# Fitting a minibinder around a tryptophan loop

A tryptophan sits in a loop between two strands of our target, a DUF2147 domain-containing protein from Novosphingobium. Facing it is a 70-residue minibinder made of helices and a long, aspartate-rich loop. All structures and binding outcomes here are computed, not measured.

The target: MSLMGAAAATYAPASYAAGQSASEQAIGRWATPTKHGIVEIAPCGASICGRLVESDSIRANPAFADGKNKNPALRSRPLKGLTILQGFTRSTDGWEGGSIYNPEDGGTYKATITIADADTLKLKGCIVWPLCKTQTWKRLR

The starting binder: SIKKIISLLKEIKRNFPFGLLGDDDDDDDDEDKRLVRKLKSGNVDKFFKRIAEVIGPEYVIELKKLLKED

Here is the predicted structure of the unmutated complex.
Amino acid sequence: MSLMGAAAATYAPASYAAGQSASEQAIGRWATPTKHGIVEIAPCGASICGRLVESDSIRANPAFADGKNKNPALRSRPLKGLTILQGFTRSTDGWEGGSIYNPEDGGTYKATITIADADTLKLKGCIVWPLCKTQTWKRLR
Amino acid sequence: SIKKIISLLKEIKRNFPFGLLGDDDDDDDDEDKRLVRKLKSGNVDKFFKRIAEVIGPEYVIELKKLLKED
């Protein structure tokens, strides 16, 4: 009982109680609210990356190109499998400080991923803070 | 006034295309509170310049004017 003053036990149980962290819950396949998009998020070094695996354009033509890219050298690359989410740092509620590439306008936006629950991901994209929009993505099983 | 700046920025946000992000835009009260704190700090010159680089250089003067209004 003289070891009850060791605070290490109290800190360790709090860490273990987290179970699946919000950042770990970002892994998976997610339906976007527009263009019937599907984004697959997977581990990517110490970060995560998201690949565009389906959209209306990809369903119509699996070789549909990244034609609106601002760099002419990249316009012939296909959209299918393209990395559109990258550069994130882990946060308490998900991932922050990353980017999302939008092939619909060729723009890249600062991005924050927040896990609202096991099946709900909030994607916030910003041109420049505070000019931001947030989408709700739903997990696919 | 801070209120007018927030209203202006929300109107501009509504008109910007985000592509994949579309028109689906959830409210974010924490972002509004963060913006109010930034504007009340008075340390806004770089902040207004960064915004104006996106929405138009004339907005540096407009935002400063709105901040000083009652």

Initially, the binder's second helix rests against that tryptophan, W129, while its loop runs past K133 and Q135. Each round mutates the incumbent, the best design so far. Residues numbered above 70 belong to the target, and the rest are the binder's unless stated otherwise.

## D24→E and R34→E

Are these mutations an improvement or a regression? A predicted regression. Loop residue 24, formerly just grazing the target, now lies against K133. On the second helix, position 34 loses W129, as do E31, L35 and K38. That loosening may contribute, though the two mutations can't be separated.

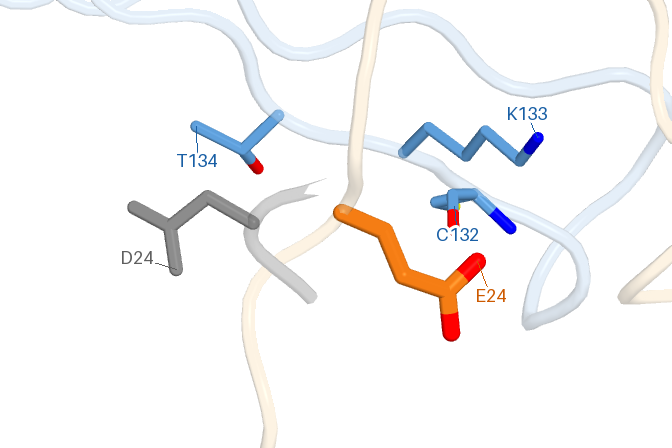
D24→E near target C132, K133 and T134, with the old binder overlaid on the new pose (old side chain gray, new orange, target blue). Dashes in these pictures mark polar contacts in a single prediction; some don't hold up in repeat predictions, and the text doesn't count them.

## F16→W and D23→A

Is this variant a stronger binder? No, it is predicted to bind about as well. Loop residue F16 touches I127 and hydrogen-bonds to K133 through its backbone. The larger tryptophan also reaches Y109, G125 and C126, while position 23 stays peripheral. However, the pose shifts and W129 contacts disappear, perhaps offsetting the gains.

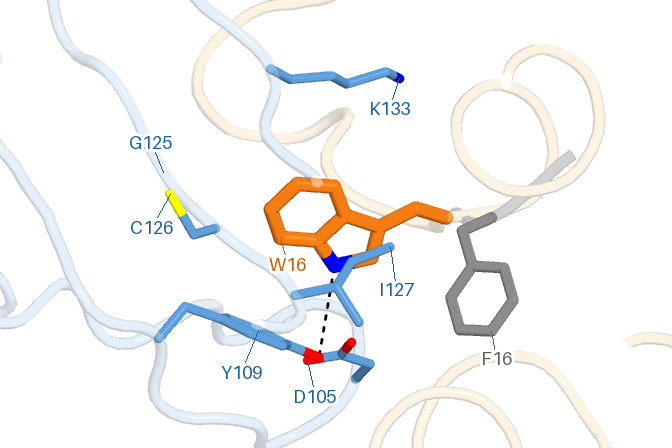
F16→W among target Y109, G125, C126, I127 and K133.

## F16→W and I55→M

Is this pairing a gain or a loss? A predicted gain. W16 again spreads from Y109 to K133, and on the third helix, methionine reaches I127 where isoleucine only brushed L131. Broader nonpolar contact plausibly helps, though neither mutation earns sole credit. Both are carried forward.

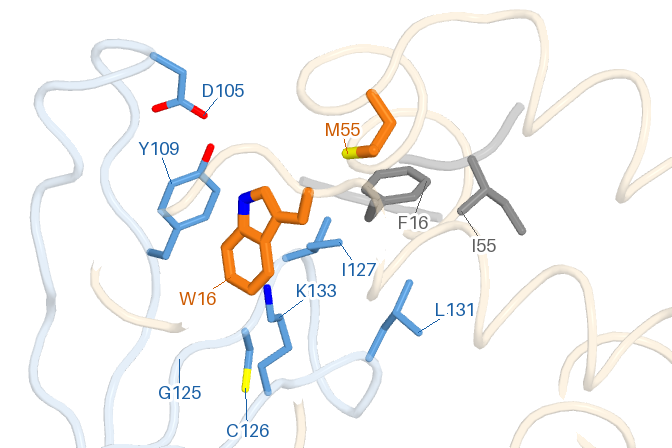
F16→W and I55→M near target Y109, I127, L131 and K133.

## D23→A and R34→E

Do these make the binder hold on better? No, predicted binding stays about the same. Position 23 skims T134 and Q135 either way, and neither residue at 34 makes a lasting contact, so there seems little to disturb in this pose.

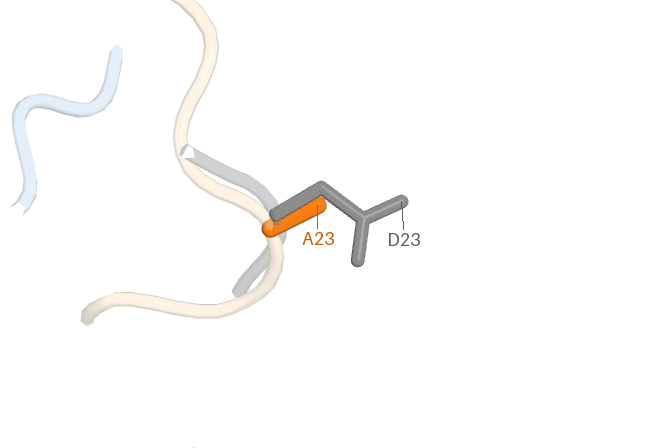
D23→A, with no target residue close enough to draw.

## F47→H and R50→P

Has binding improved over the incumbent? No, it declines in the model. Both third-helix positions keep only V128. Position 47 loses L131, and position 50 loses Y109 and its hydrogen bonds to the T108 and I127 backbone. Proline cannot donate those bonds, and it also tends to disrupt helices.

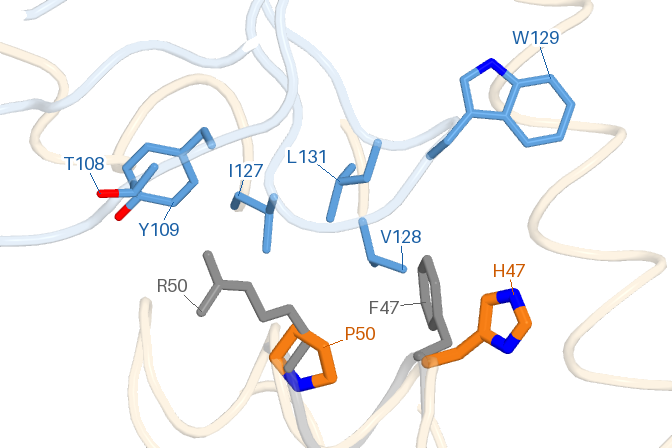
F47→H and R50→P near target T108, Y109, I127, V128 and L131.

## P17→G and L20→F

Do these loop mutations move the design forward or back? Back, the model predicts. Phenylalanine extends leucine's contact with target T32 to target K35, I84 and P103, but position 17 loses its backbone hydrogen bond to N102. Glycine's flexibility may cost more than the ring adds.

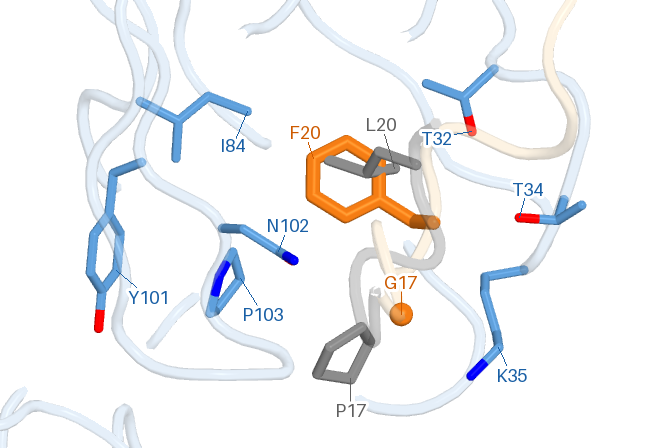
P17→G and L20→F near target T32, K35, I84, N102 and P103.

## L20→T and R50→L

Does this variant bind more tightly? No, it is predicted to be far weaker. Threonine gives up target T32 and only grazes target T34. Leucine at 50 retains V128 but cannot replace arginine's hydrogen bonds, a likely part of the cost.

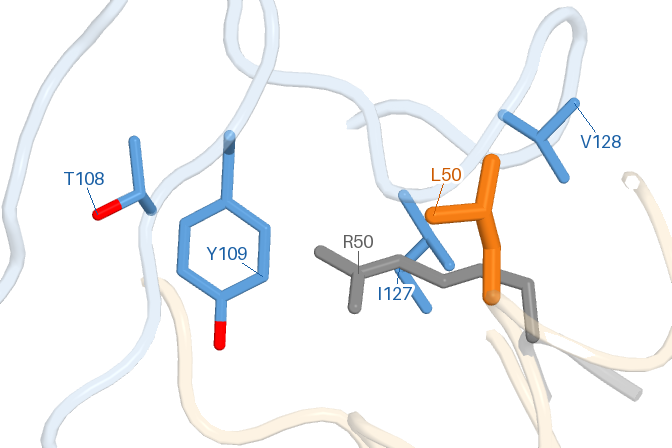
R50→L beside target T108, Y109, I127 and V128.

## K65→R

Does this mutation help or hurt? It is a predicted wash. On the fourth helix, one positive side chain replaces another, and neither engages the target steadily.

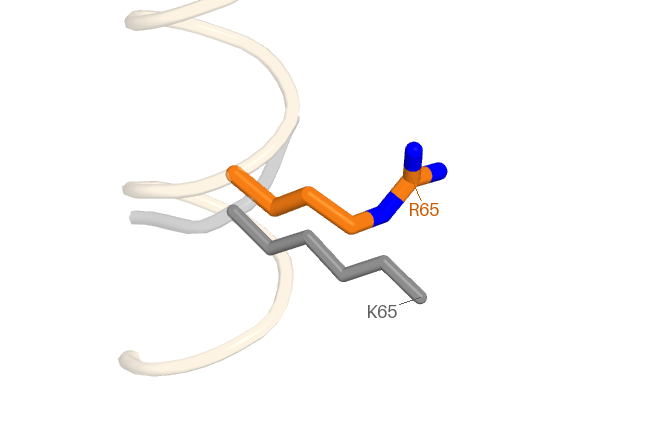
K65→R, with no target residue within drawing range.

## L21→G and F47→W

Does binding go up? No, the prediction is about level. Loop position 21 trades side-chain contact with L123 and Q135 for a backbone hydrogen bond to Q135. W47 keeps V128, exchanges L131 for P130 and hydrogen-bonds to the W129 backbone. Gains and losses may cancel.

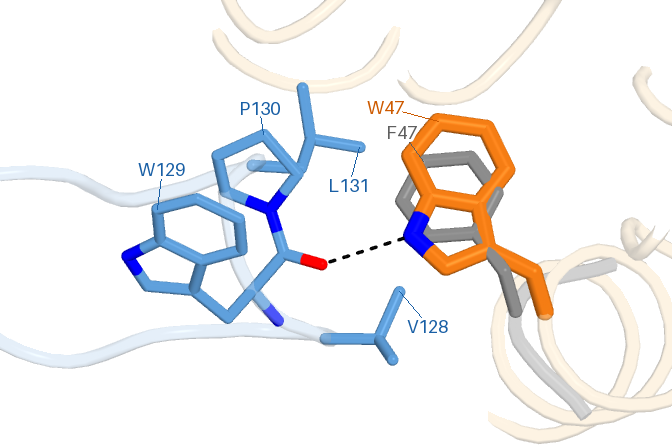
F47→W beside target V128, W129, P130 and L131.

## L9→M and R50→L

Has this version improved on the incumbent? No, predicted binding falls sharply. In the incumbent, first-helix L9 touches L131 and R50 bonds to the target backbone. The variant cannot be placed reliably, so its contacts are unknown, but R50→L has now featured in two large declines.

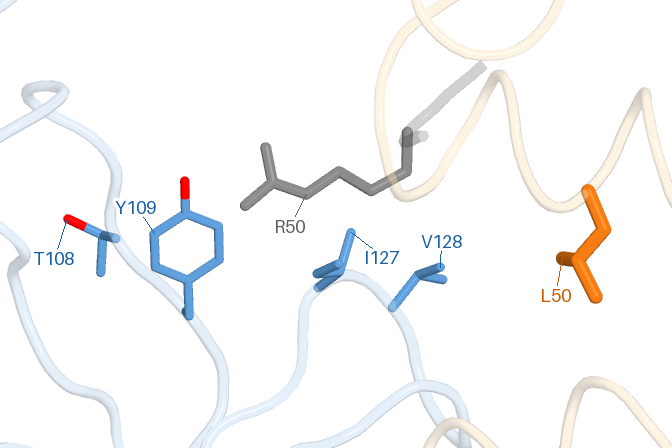
R50→L overlaid on the earlier design's pose, near target T108, Y109, I127 and V128.

## K13→L

Is this an improvement or a regression? A predicted improvement. Lysine on the first helix touches L131. Leucine keeps that contact and adds C132, plus a backbone hydrogen bond to K133. An uncharged, oily side chain probably suits this nonpolar patch better, and L13 joins the incumbent.

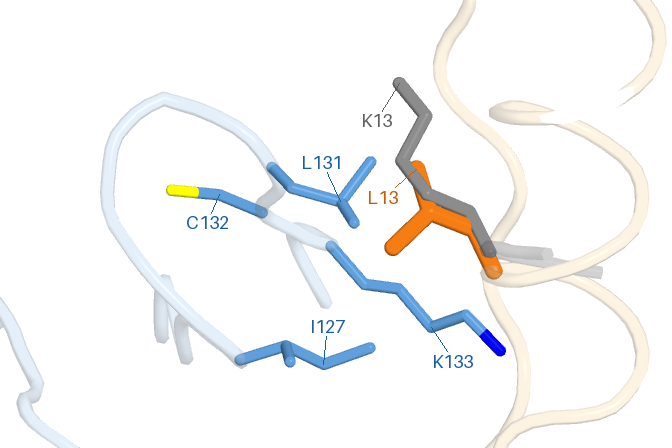
K13→L beside target I127, L131, C132 and K133.

## G19→R and D24→L

Is this a stronger binder? No, it is predicted to be weaker. Loop position 19 keeps its backbone bonds to target T34 and E104. D24, however, now lies against Q135 and hydrogen-bonds to T136, and leucine abandons both for K133. Losing that polar link may matter.

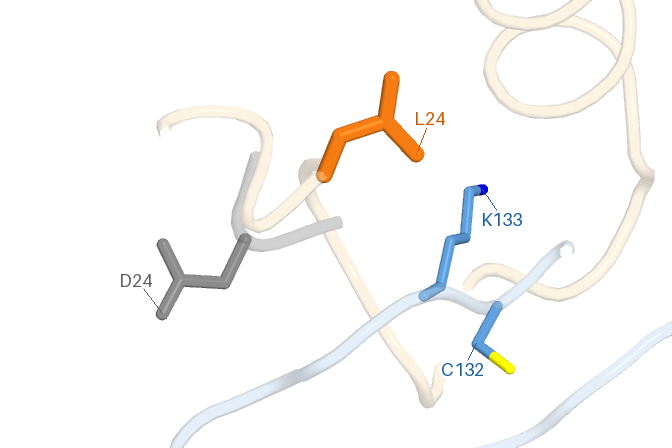
D24→L near target C132 and K133, with the old binder overlaid on the new pose.

## D24→E and V54→A

Is this pair a gain or a loss? A computed loss. Glutamate keeps the charge but loses the T136 hydrogen bonds, suggesting that length matters at 24. On the third helix, alanine still meets Y109 and I127, though with less surface than valine.

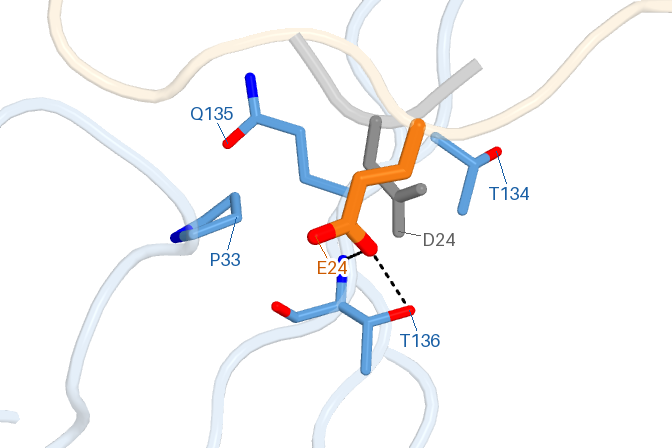
D24→E near target P33, T134, Q135 and T136.

## F18→G and L35→F

Do these tighten binding? No, the model has it much worse. Loop residue F18 nestles among I100, N102, L123 and Q135, and glycine presumably leaves that space empty. Second-helix position 35 keeps P130 but swaps L131 for W129, and the pose shifts.

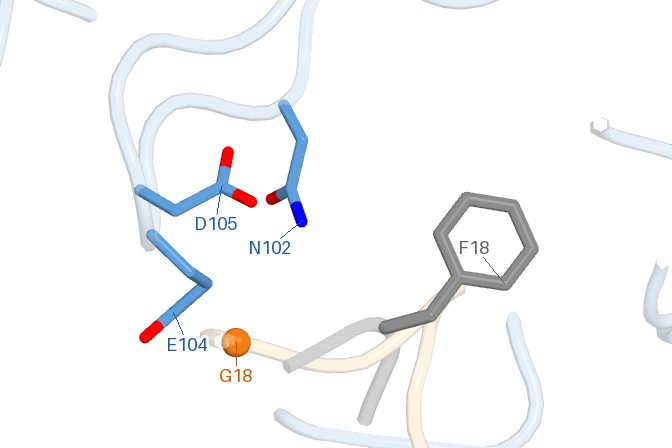
F18→G near target N102, E104 and D105, with the old binder overlaid on the new pose.

## L21→F and F47→E

Compared with the incumbent, has binding improved? No, it is predicted to decline. F21 adds Q135 and W137 to leucine's contacts with target T32, I84 and I100. E47 loses L131 and sets a charge against nonpolar V128, which could outweigh those additions.

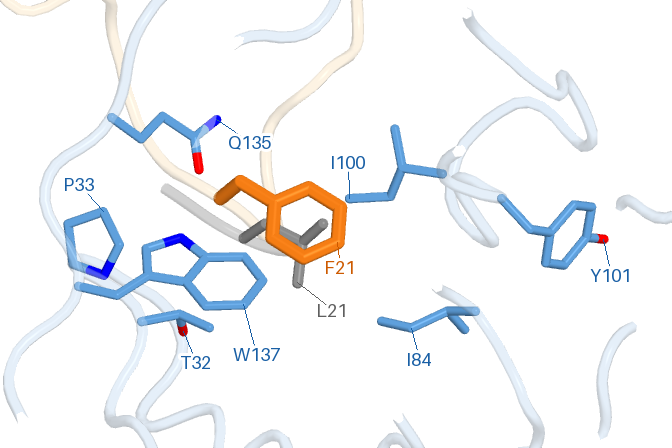
L21→F among target T32, I84, I100, Q135 and W137.

## D23→A and R34→E

On the present incumbent, is this pair a step up or down? A predicted step up. R34 now touches P130 and sits near the like-charged K124. Glutamate removes that pairing, keeps P130 and adds W129, while A23 surrenders a salt bridge to K133. Relieved repulsion could explain why a previously neutral pair now helps. Both mutations are kept.

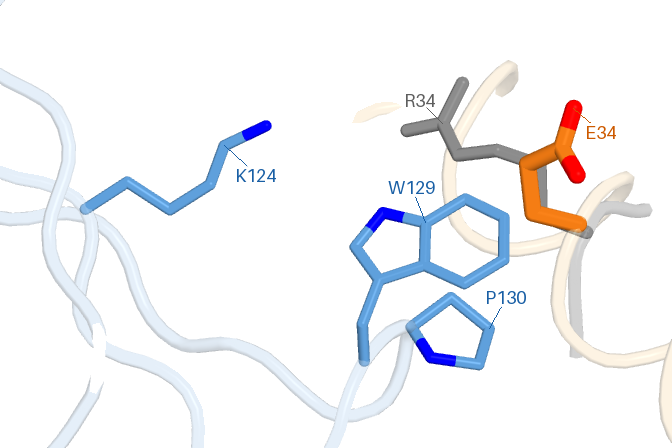
R34→E beside target K124, W129 and P130.

## V54→Y

Does tyrosine make a stronger binder? No, a far weaker one in the prediction. Valine sits against Y109 and I127, whereas tyrosine leaves I127 and reaches target K70. The ring is probably too big for this spot.

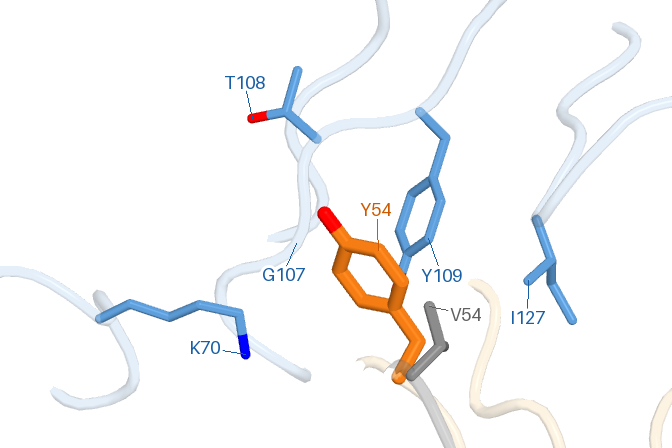
V54→Y near target K70, Y109 and I127.

## L8→Y and V54→A

Are these a gain or a loss? A large predicted loss. First-helix position 8 has no lasting contact in either form. A54 now only brushes I127 and V128, and nearby R50 loses its hydrogen bonds to the target backbone. Valine's size may help seat this helix.

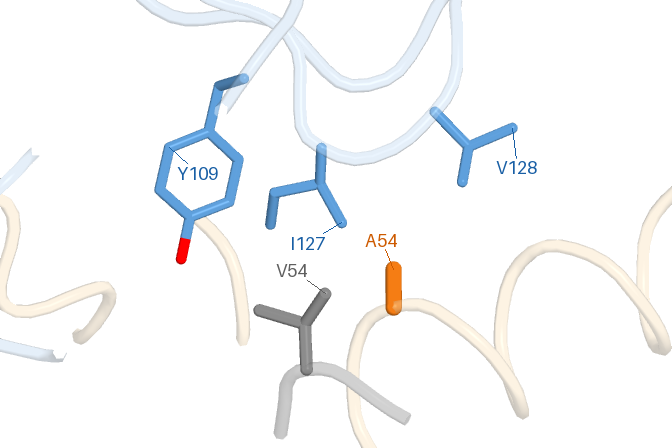
V54→A beside target Y109, I127 and V128.

## I12→F

Does this make the binder grip better? No, predicted binding is much worse. First-helix I12 only skims I127 and L131. Phenylalanine presses against I127, but W16 loses G125 and C126, suggesting that the new ring crowds it.

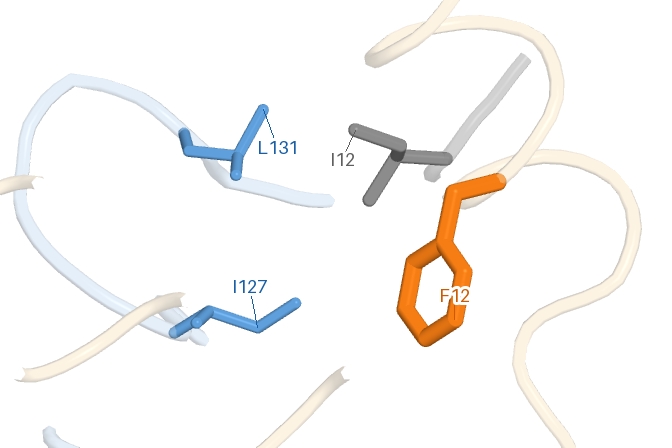
I12→F beside target I127 and L131.

## What this target wants

The best design carries K13→L, F16→W, D23→A, R34→E and I55→M. It is predicted to bind far better than the start, with a confidently modelled interface.

Its sequence: SIKKIISLLKEILRNWPFGLLGADDDDDDDEDKELVRKLKSGNVDKFFKRIAEVMGPEYVIELKKLLKED

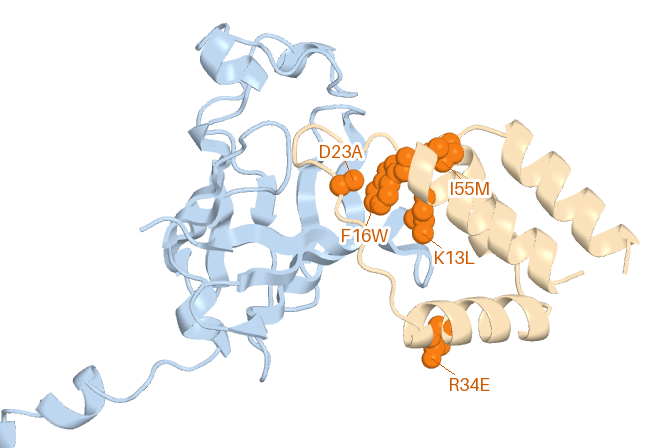
The final complex, with the target pale blue, the binder pale orange and side chains that differ from the start as orange spheres.

The predictions favor nonpolar cover for the target's stretch from I127 to C132: leucines at 9, 13 and 35, isoleucine at 51, a large aromatic at 47 and valine at 54. In the binder's loop, they favor W16 spanning Y109 to K133 and F18 against I100 and L123.

The favored polar contacts are R50 bonding to the T108 and I127 backbone, P17's backbone bonding to N102, and E31 pairing with K124. Aspartate is preferred at 24, and glutamate at 34 only in the later background. Many of these preferences come from paired mutations, so they remain inferences.

The models argue against bulky rings at 12 or 54, alanine at 54, glycine at 17 or 18, histidine or glutamate at 47, and replacing R50. An added contact seems worthwhile only when it leaves these anchors in place.